An arginine, set on a loop beside a largely nonpolar stretch of β-strands, is the most distinctive residue of this site on a porin family protein from Woeseiaceae. The binder is a helical minibinder of 63 residues. Every structure and effect described here comes from computational prediction, and none from a binding experiment.

Target sequence: MKKIIPLIALSAISMPAMATDQNTFYGSLGGGAYRLKSDGFNETAPTMSILGGYNFTERFALEAAYTKLYDATGTIEGIDVNVDGNVWDLSTKWSIPMGKRFSPYGRIGWSYLDTRLSGTVDGITERVNVYDDAFSWAVGTGIKLNKRLALNGEYSRVLVNNADFDRMSLNLNYRFGSH

Starting binder sequence: SPYDYEYTMFGIRLMAGFALFILGIEITPENVDKMADRLIELIVEIKPDFKDELDELEEEAEN

Modelled complex:
Amino acid sequence: MKKIIPLIALSAISMPAMATDQNTFYGSLGGGAYRLKSDGFNETAPTMSILGGYNFTERFALEAAYTKLYDATGTIEGIDVNVDGNVWDLSTKWSIPMGKRFSPYGRIGWSYLDTRLSGTVDGITERVNVYDDAFSWAVGTGIKLNKRLALNGEYSRVLVNNADFDRMSLNLNYRFGSH
Amino acid sequence: SPYDYEYTMFGIRLMAGFALFILGIEITPENVDKMADRLIELIVEIKPDFKDELDELEEEAEN
Repeated sequence: MKKIIPLIALSAISMPAMATDQNTFYGSLGGGAYRLKSDGFNETAPTMSILGGYNFTERFALEAAYTKLYDATGTIEGIDVNVDGNVWDLSTKWSIPMGKRFSPYGRIGWSYLDTRLSGTVDGITERVNVYDDAFSWAVGTGIKLNKRLALNGEYSRVLVNNADFDRMSLNLNYRFGSH
Repeated sequence: SPYDYEYTMFGIRLMAGFALFILGIEITPENVDKMADRLIELIVEIKPDFKDELDELEEEAEN
């Protein structure tokens, strides 16, 4: 498949800044919840995430994330339905540092969802994997705890067809770098 | 910045809202305030002088 070079990767902006985050790698670990709503299924379940990224400046970063979607169970017309899976995200993150600790941000990118739908009838379980990829956006904020650690809270939506997929998370972010 | 206290507290309250949503607790002003206090306590376990720094920022904002 021929793809246009992602605009996000080519639009990296190097801005002069006095911020300590410039030219640093970071990693985060956290958890939250996701909601999946589609055709009679409307359930919420836990997530856990691990991510890494690179701050080109204090305002702009590239981020890759893995999110485990834990079991969301519902009933459709008497049949128990279970969903679980994972999501990969590749995103640009755009931050607005405000004062010493508060850093609201937006994130846009592409999400790759691998979900497994399971249903059980008369003790027989059928399973199918559904793969999708879609544009995603997020808004959130960071609170710096010290020069290396921040707490991030984020709301995110993946624009899949025929479903609402939302996530809310809290992540502990560690910035690598000496200065 | 003379606004550091307001920014920091707004951020902490936003985090409290995220936490309430994740835990399935009703989002009300009372619950947000309680959760924000709890988050501050947890942050202090990581950075013991955080509360003192926050109190200093509050004093700066009042002057």

In the starting model, the binder's first helix lies across the target's strands, with Leu14, Met15, Phe18, Phe21 and Ile22 facing them. Near the start of that helix, Asp4, Tyr7 and Phe10 meet the target segment from Met98 to Phe102, which includes the arginine, Arg101. Binder Phe50 and Glu53, on the third helix, also reach Arg101, while Ile43 and Lys47 rest against target Leu145. Each variant is compared with the parent, meaning the best design up to that point.

Ile22Val makes predicted binding weaker. In the parent, binder Ile22 sits on the first helix and fits against target Gly32, Met168, Ser169 and Leu170. With valine, the complex has no reliable modelled arrangement, so the new contacts cannot be read. Valine is just as branched but one carbon shorter, and probably fills less of the space beside the target's glycine. Ile22 stays.

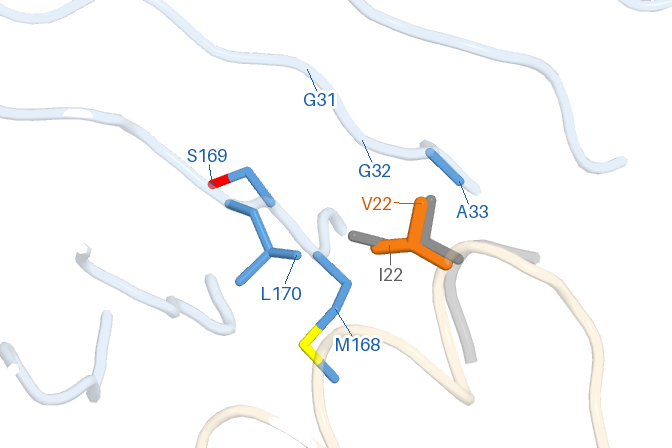
Ile22Val near target Gly32, Met168, Ser169 and Leu170, with the old side chain in gray, the new one in orange and target residues in blue. Throughout, dashed lines are the polar contacts of just the one model drawn; the description keeps to bonds found in a majority of the models.

With Glu53Gln, predicted affinity decreases. Binder Glu53 forms a salt bridge with target Arg101, whereas the glutamine variant cannot be placed on the target with confidence. Glutamine has nearly the same size and can still make hydrogen bonds, which suggests that the negative charge is what matters here. The parent keeps its glutamate.

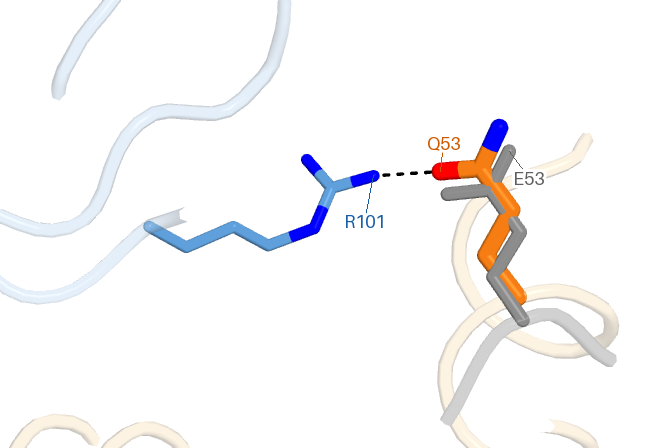
Glu53Gln and target Arg101.

Asp4Glu improves the modelled interface. The aspartate, early in the first helix, touches target Gly99 and hydrogen bonds to the backbone of Lys100. Glutamate keeps these interactions, also lies against Lys100, and adds a hydrogen bond to the backbone of Arg101. Its extra methylene apparently lets the carboxylate reach further along the loop, where backbone NH groups are natural partners for it. This variant becomes the parent.

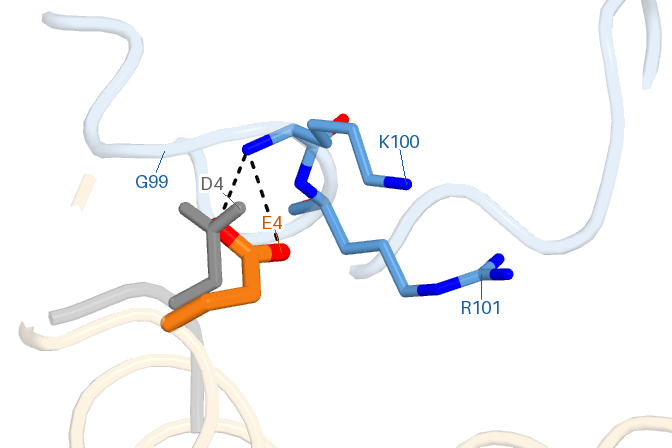
Asp4Glu beside target Gly99, Lys100 and Arg101.

For Asp49Glu, predicted binding is weaker. Position 49 lies in the binder loop ahead of the third helix, and neither acid makes a lasting contact with the target. Nearby, binder Lys47 gains a hydrogen bond to the backbone of target Leu145, so the contacts do not account for the decline. An effect on the shape of the binder's own loop is possible. Asp49 is retained.

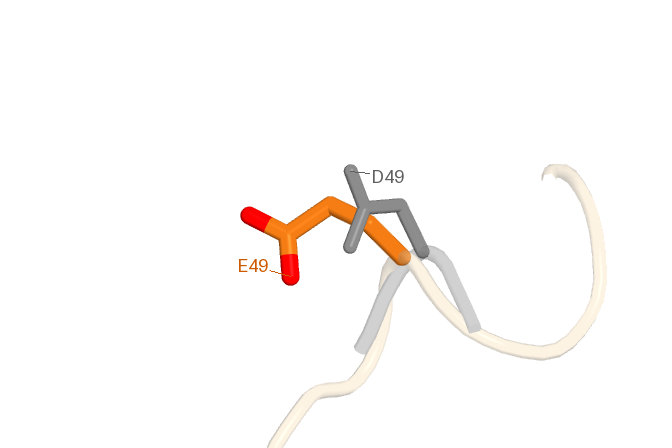
Asp49Glu, with no target residue near enough to be drawn.

Phe21Leu brings a large increase in predicted affinity. Both side chains rest on target Met168, and the contact changes occur at neighbouring positions on the first helix. Binder Met15 gains target Leu170 and loses Gly142, while binder Phe18 trades Met168 for Tyr155. One reading is that leucine, still hydrophobic but less bulky than the ring, lets the helix settle more comfortably on the strands. Leu21 joins Glu4 in the parent.

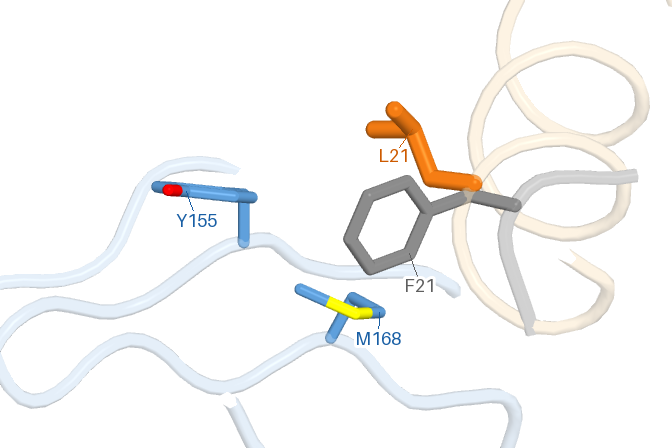
Phe21Leu with target Tyr155 and Met168.

The modelled interface deteriorates sharply with Thr8Tyr. Binder Thr8, on the first helix, only grazes target Arg101, Phe102 and Ile143, and the tyrosine variant yields no trustworthy complex. A light contact need not mean that there is room to spare: a large ring here may crowd the target loop or the binder side chains around it. The replacement is dropped.

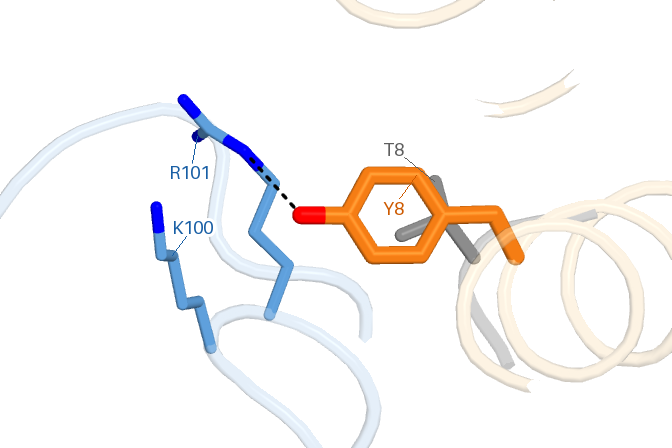
Thr8Tyr near target Lys100 and Arg101.

Glu4Ser leaves predicted binding much weaker. The parent's glutamate lies along target Gly99 and Lys100 and hydrogen bonds to the backbone of Lys100 and Arg101. With serine, the binder's placement becomes uncertain. Serine is short and uncharged, so this result and the earlier gain over aspartate both point to a need for a carboxylate with enough reach. Glu4 remains.

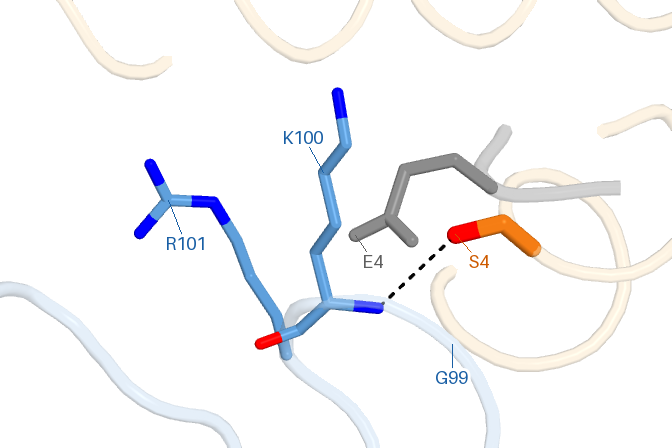
Glu4Ser beside target Gly99, Lys100 and Arg101.

Predicted affinity decreases with Phe50Leu. Binder Phe50 lies against target Arg101, while leucine hardly reaches it. Binder Glu4 also loses its hydrogen bond to the Arg101 backbone, and binder Ile46 and Lys47 come away from target Leu145. An aromatic face suits arginine, whose flat, charged end can rest on a ring, and this contact may help position the surrounding residues. Phe50 is kept.

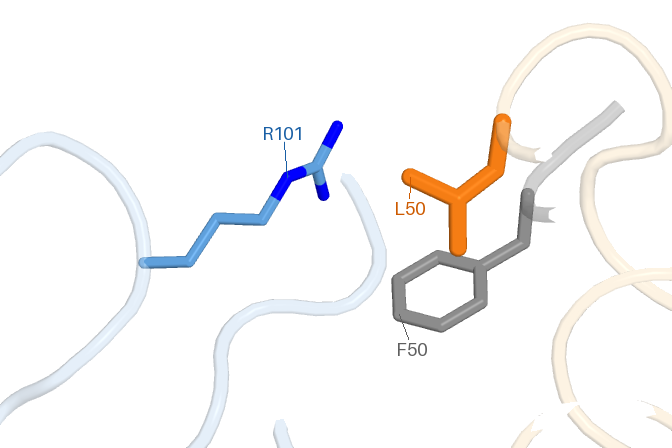
Phe50Leu and target Arg101.

Phe18Asn makes predicted binding stronger. In the parent, this phenylalanine on the first helix covers target Gly140, Gly153, Glu154 and Tyr155. Asparagine instead hydrogen bonds to the backbone of target Glu154 and Ser169, and binder Leu21 gains contact with Tyr155. Target Gly153 has no side chain to shield the nearby backbone, which may be why a small amide finds partners in such a nonpolar region. The parent now carries Glu4, Asn18 and Leu21.

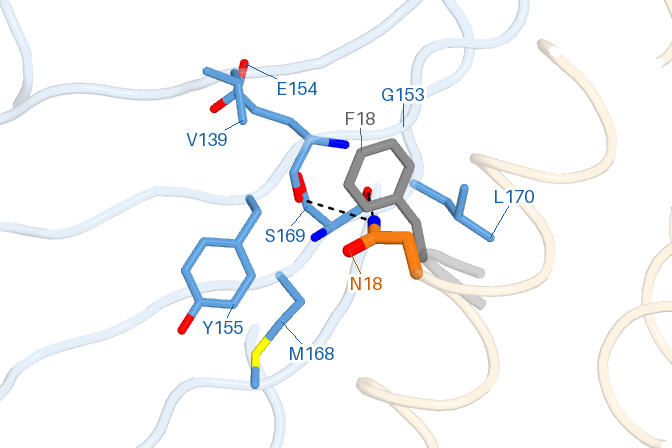
Phe18Asn among target Gly153, Glu154, Tyr155, Met168, Ser169 and Leu170.

Ile22Thr causes a large drop in predicted affinity. Threonine keeps the contact with target Gly32 but loses those that isoleucine makes with Met168, Ser169 and Leu170. Binder Tyr7 picks up target Gly99, evidently without making up the loss. Like valine, threonine is shorter than isoleucine, and it also brings a hydroxyl to a greasy patch. Both results suggest that the position needs a hydrophobic side chain of sufficient length, and Ile22 stays.

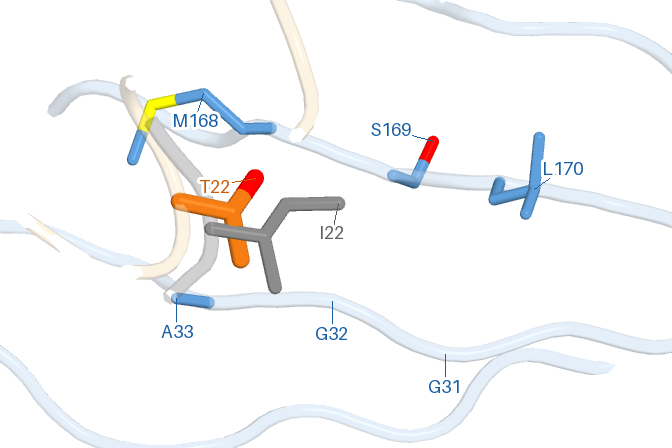
Ile22Thr near target Gly32, Met168, Ser169 and Leu170.

With Ile12Ala, the modelled interface deteriorates badly. Binder Ile12, on the first helix, merely brushes target Ile143, yet the alanine variant has no dependable position on the target. So slight a contact does not explain the size of the effect. The isoleucine may support the packing of the binder's own helices, and it is retained.

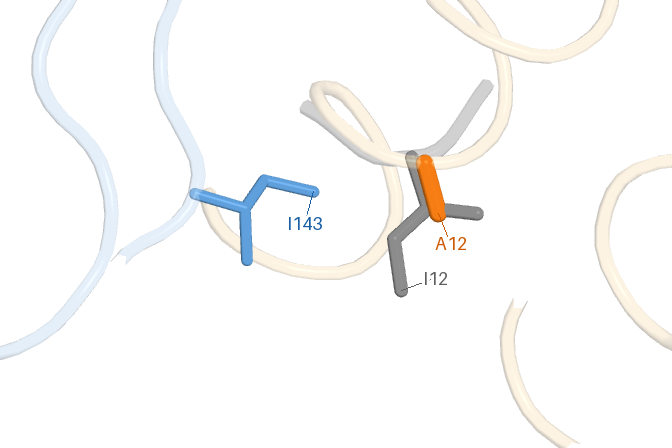
Ile12Ala and target Ile143.

Predicted binding is far weaker for Gly11Val. Binder Gly11 lies where the first helix passes target Phe102, Thr141 and Ile143, making only faint contact with them. No convincing complex emerges with valine. Its branched side chain probably occupies space that the helix needs in order to approach the strands closely. The parent keeps Gly11.

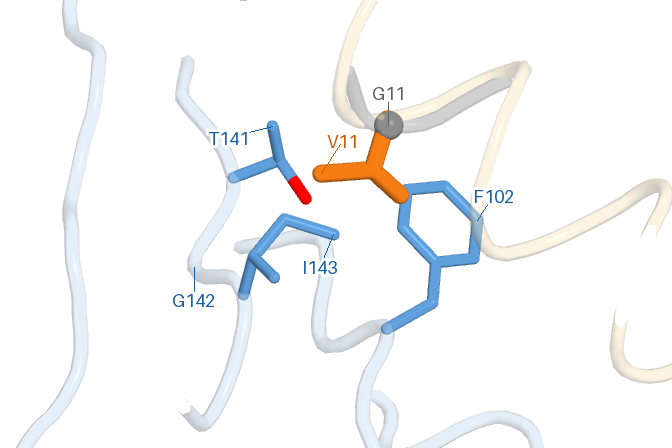
Gly11Val, with the variant laid onto the parent's pose, near target Phe102, Thr141, Gly142 and Ile143.

Phe10Thr leaves predicted affinity essentially unchanged. Threonine touches target Phe102 just as the phenylalanine does, and binder Tyr7, a turn earlier on the first helix, gains contact with target Gly99. An aromatic ring therefore seems dispensable at this position. With no clear advantage to the replacement, Phe10 remains in the parent.

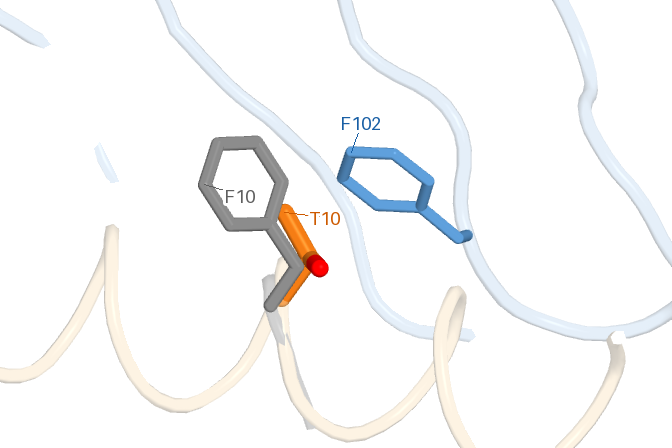
Phe10Thr and target Phe102.

Glu53Val makes predicted binding much weaker. Valine cannot form the parent's salt bridge with target Arg101, and the prediction does not settle on a credible complex. Glutamine and valine both remove the charge and both fare worse than glutamate, which supports a role for the ion pair. Valine is also shorter and less suited to a helix, possibly adding to the loss. Glu53 is kept.

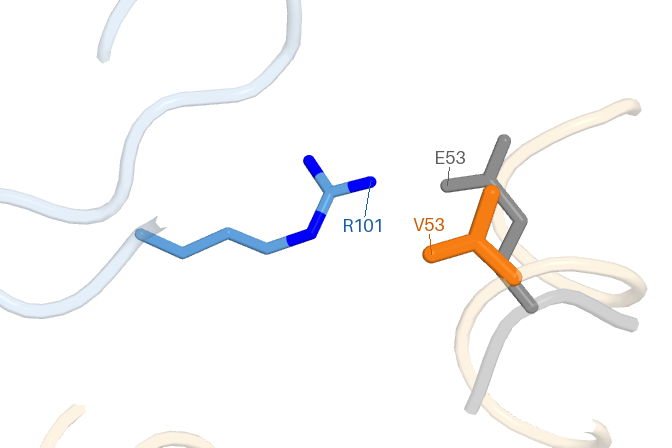
Glu53Val, with the variant laid onto the parent's pose, beside target Arg101.

Under Lys47Asp, predicted affinity decreases steeply. Binder Lys47, in the loop after the second helix, rests on target Leu145 but brings a positive charge close to Arg101. Aspartate turns that apparent repulsion into a salt bridge, and binder Asn18 gains contact with target Met168. However, position 47 no longer touches Leu145, binder Glu4 loses both its contact along Lys100 and its hydrogen bond to the Arg101 backbone, and binder Phe10 leaves Phe102. The new ion pair seems to come at the cost of the wider fit, and Lys47 stays.

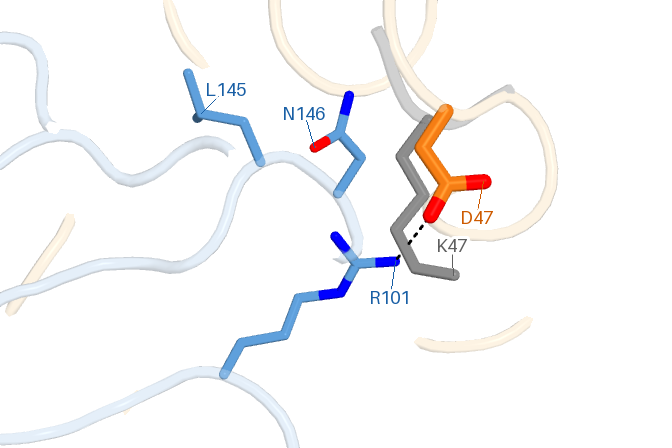
Lys47Asp, with the old binder laid onto the new pose, near target Arg101, Leu145 and Asn146.

The best design overall is Asp4Glu + Phe18Asn + Phe21Leu. Its predicted binding is much stronger than that of the starting design, and its interface is modelled with confidence.

Final binder sequence: SPYEYEYTMFGIRLMAGNALLILGIEITPENVDKMADRLIELIVEIKPDFKDELDELEEEAEN

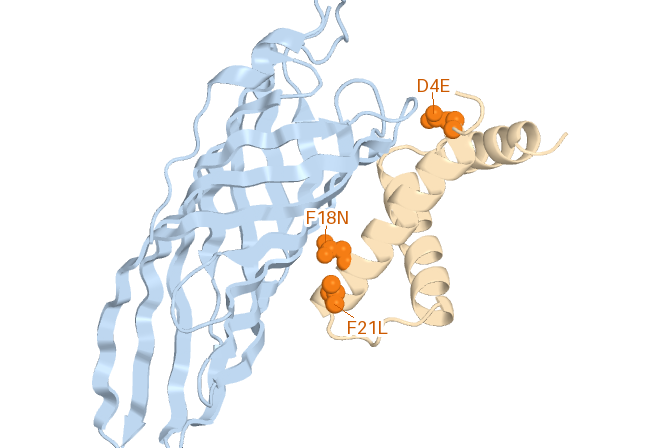
The whole final complex, with the target in pale blue, the binder in pale orange and the side chains of Asp4Glu + Phe18Asn + Phe21Leu as orange spheres.

At the target loop around Arg101, the predictions favor a glutamate at binder position 4 to reach the backbone, an aromatic ring at 50 to lie against the arginine, and a glutamate at 53 to pair with its charge. Along the strands, they favor asparagine at 18 for backbone hydrogen bonds, leucine at 21 against target Tyr155 and Met168, and isoleucine at 22 against Gly32, Met168 and Leu170. Binder Tyr7, Leu14, Met15, Ile43 and Ile46 supply further nonpolar contact in the model, although none is tested by replacement. Position 10 accepts threonine about as well as phenylalanine.

The predictions argue against added bulk at binder positions 8 and 11, shorter side chains at 4, 12 and 22, and loss of the charge at 53. They also favor keeping Asp49 in the binder loop and Lys47 against target Leu145, even though an aspartate at 47 offers another salt bridge to Arg101.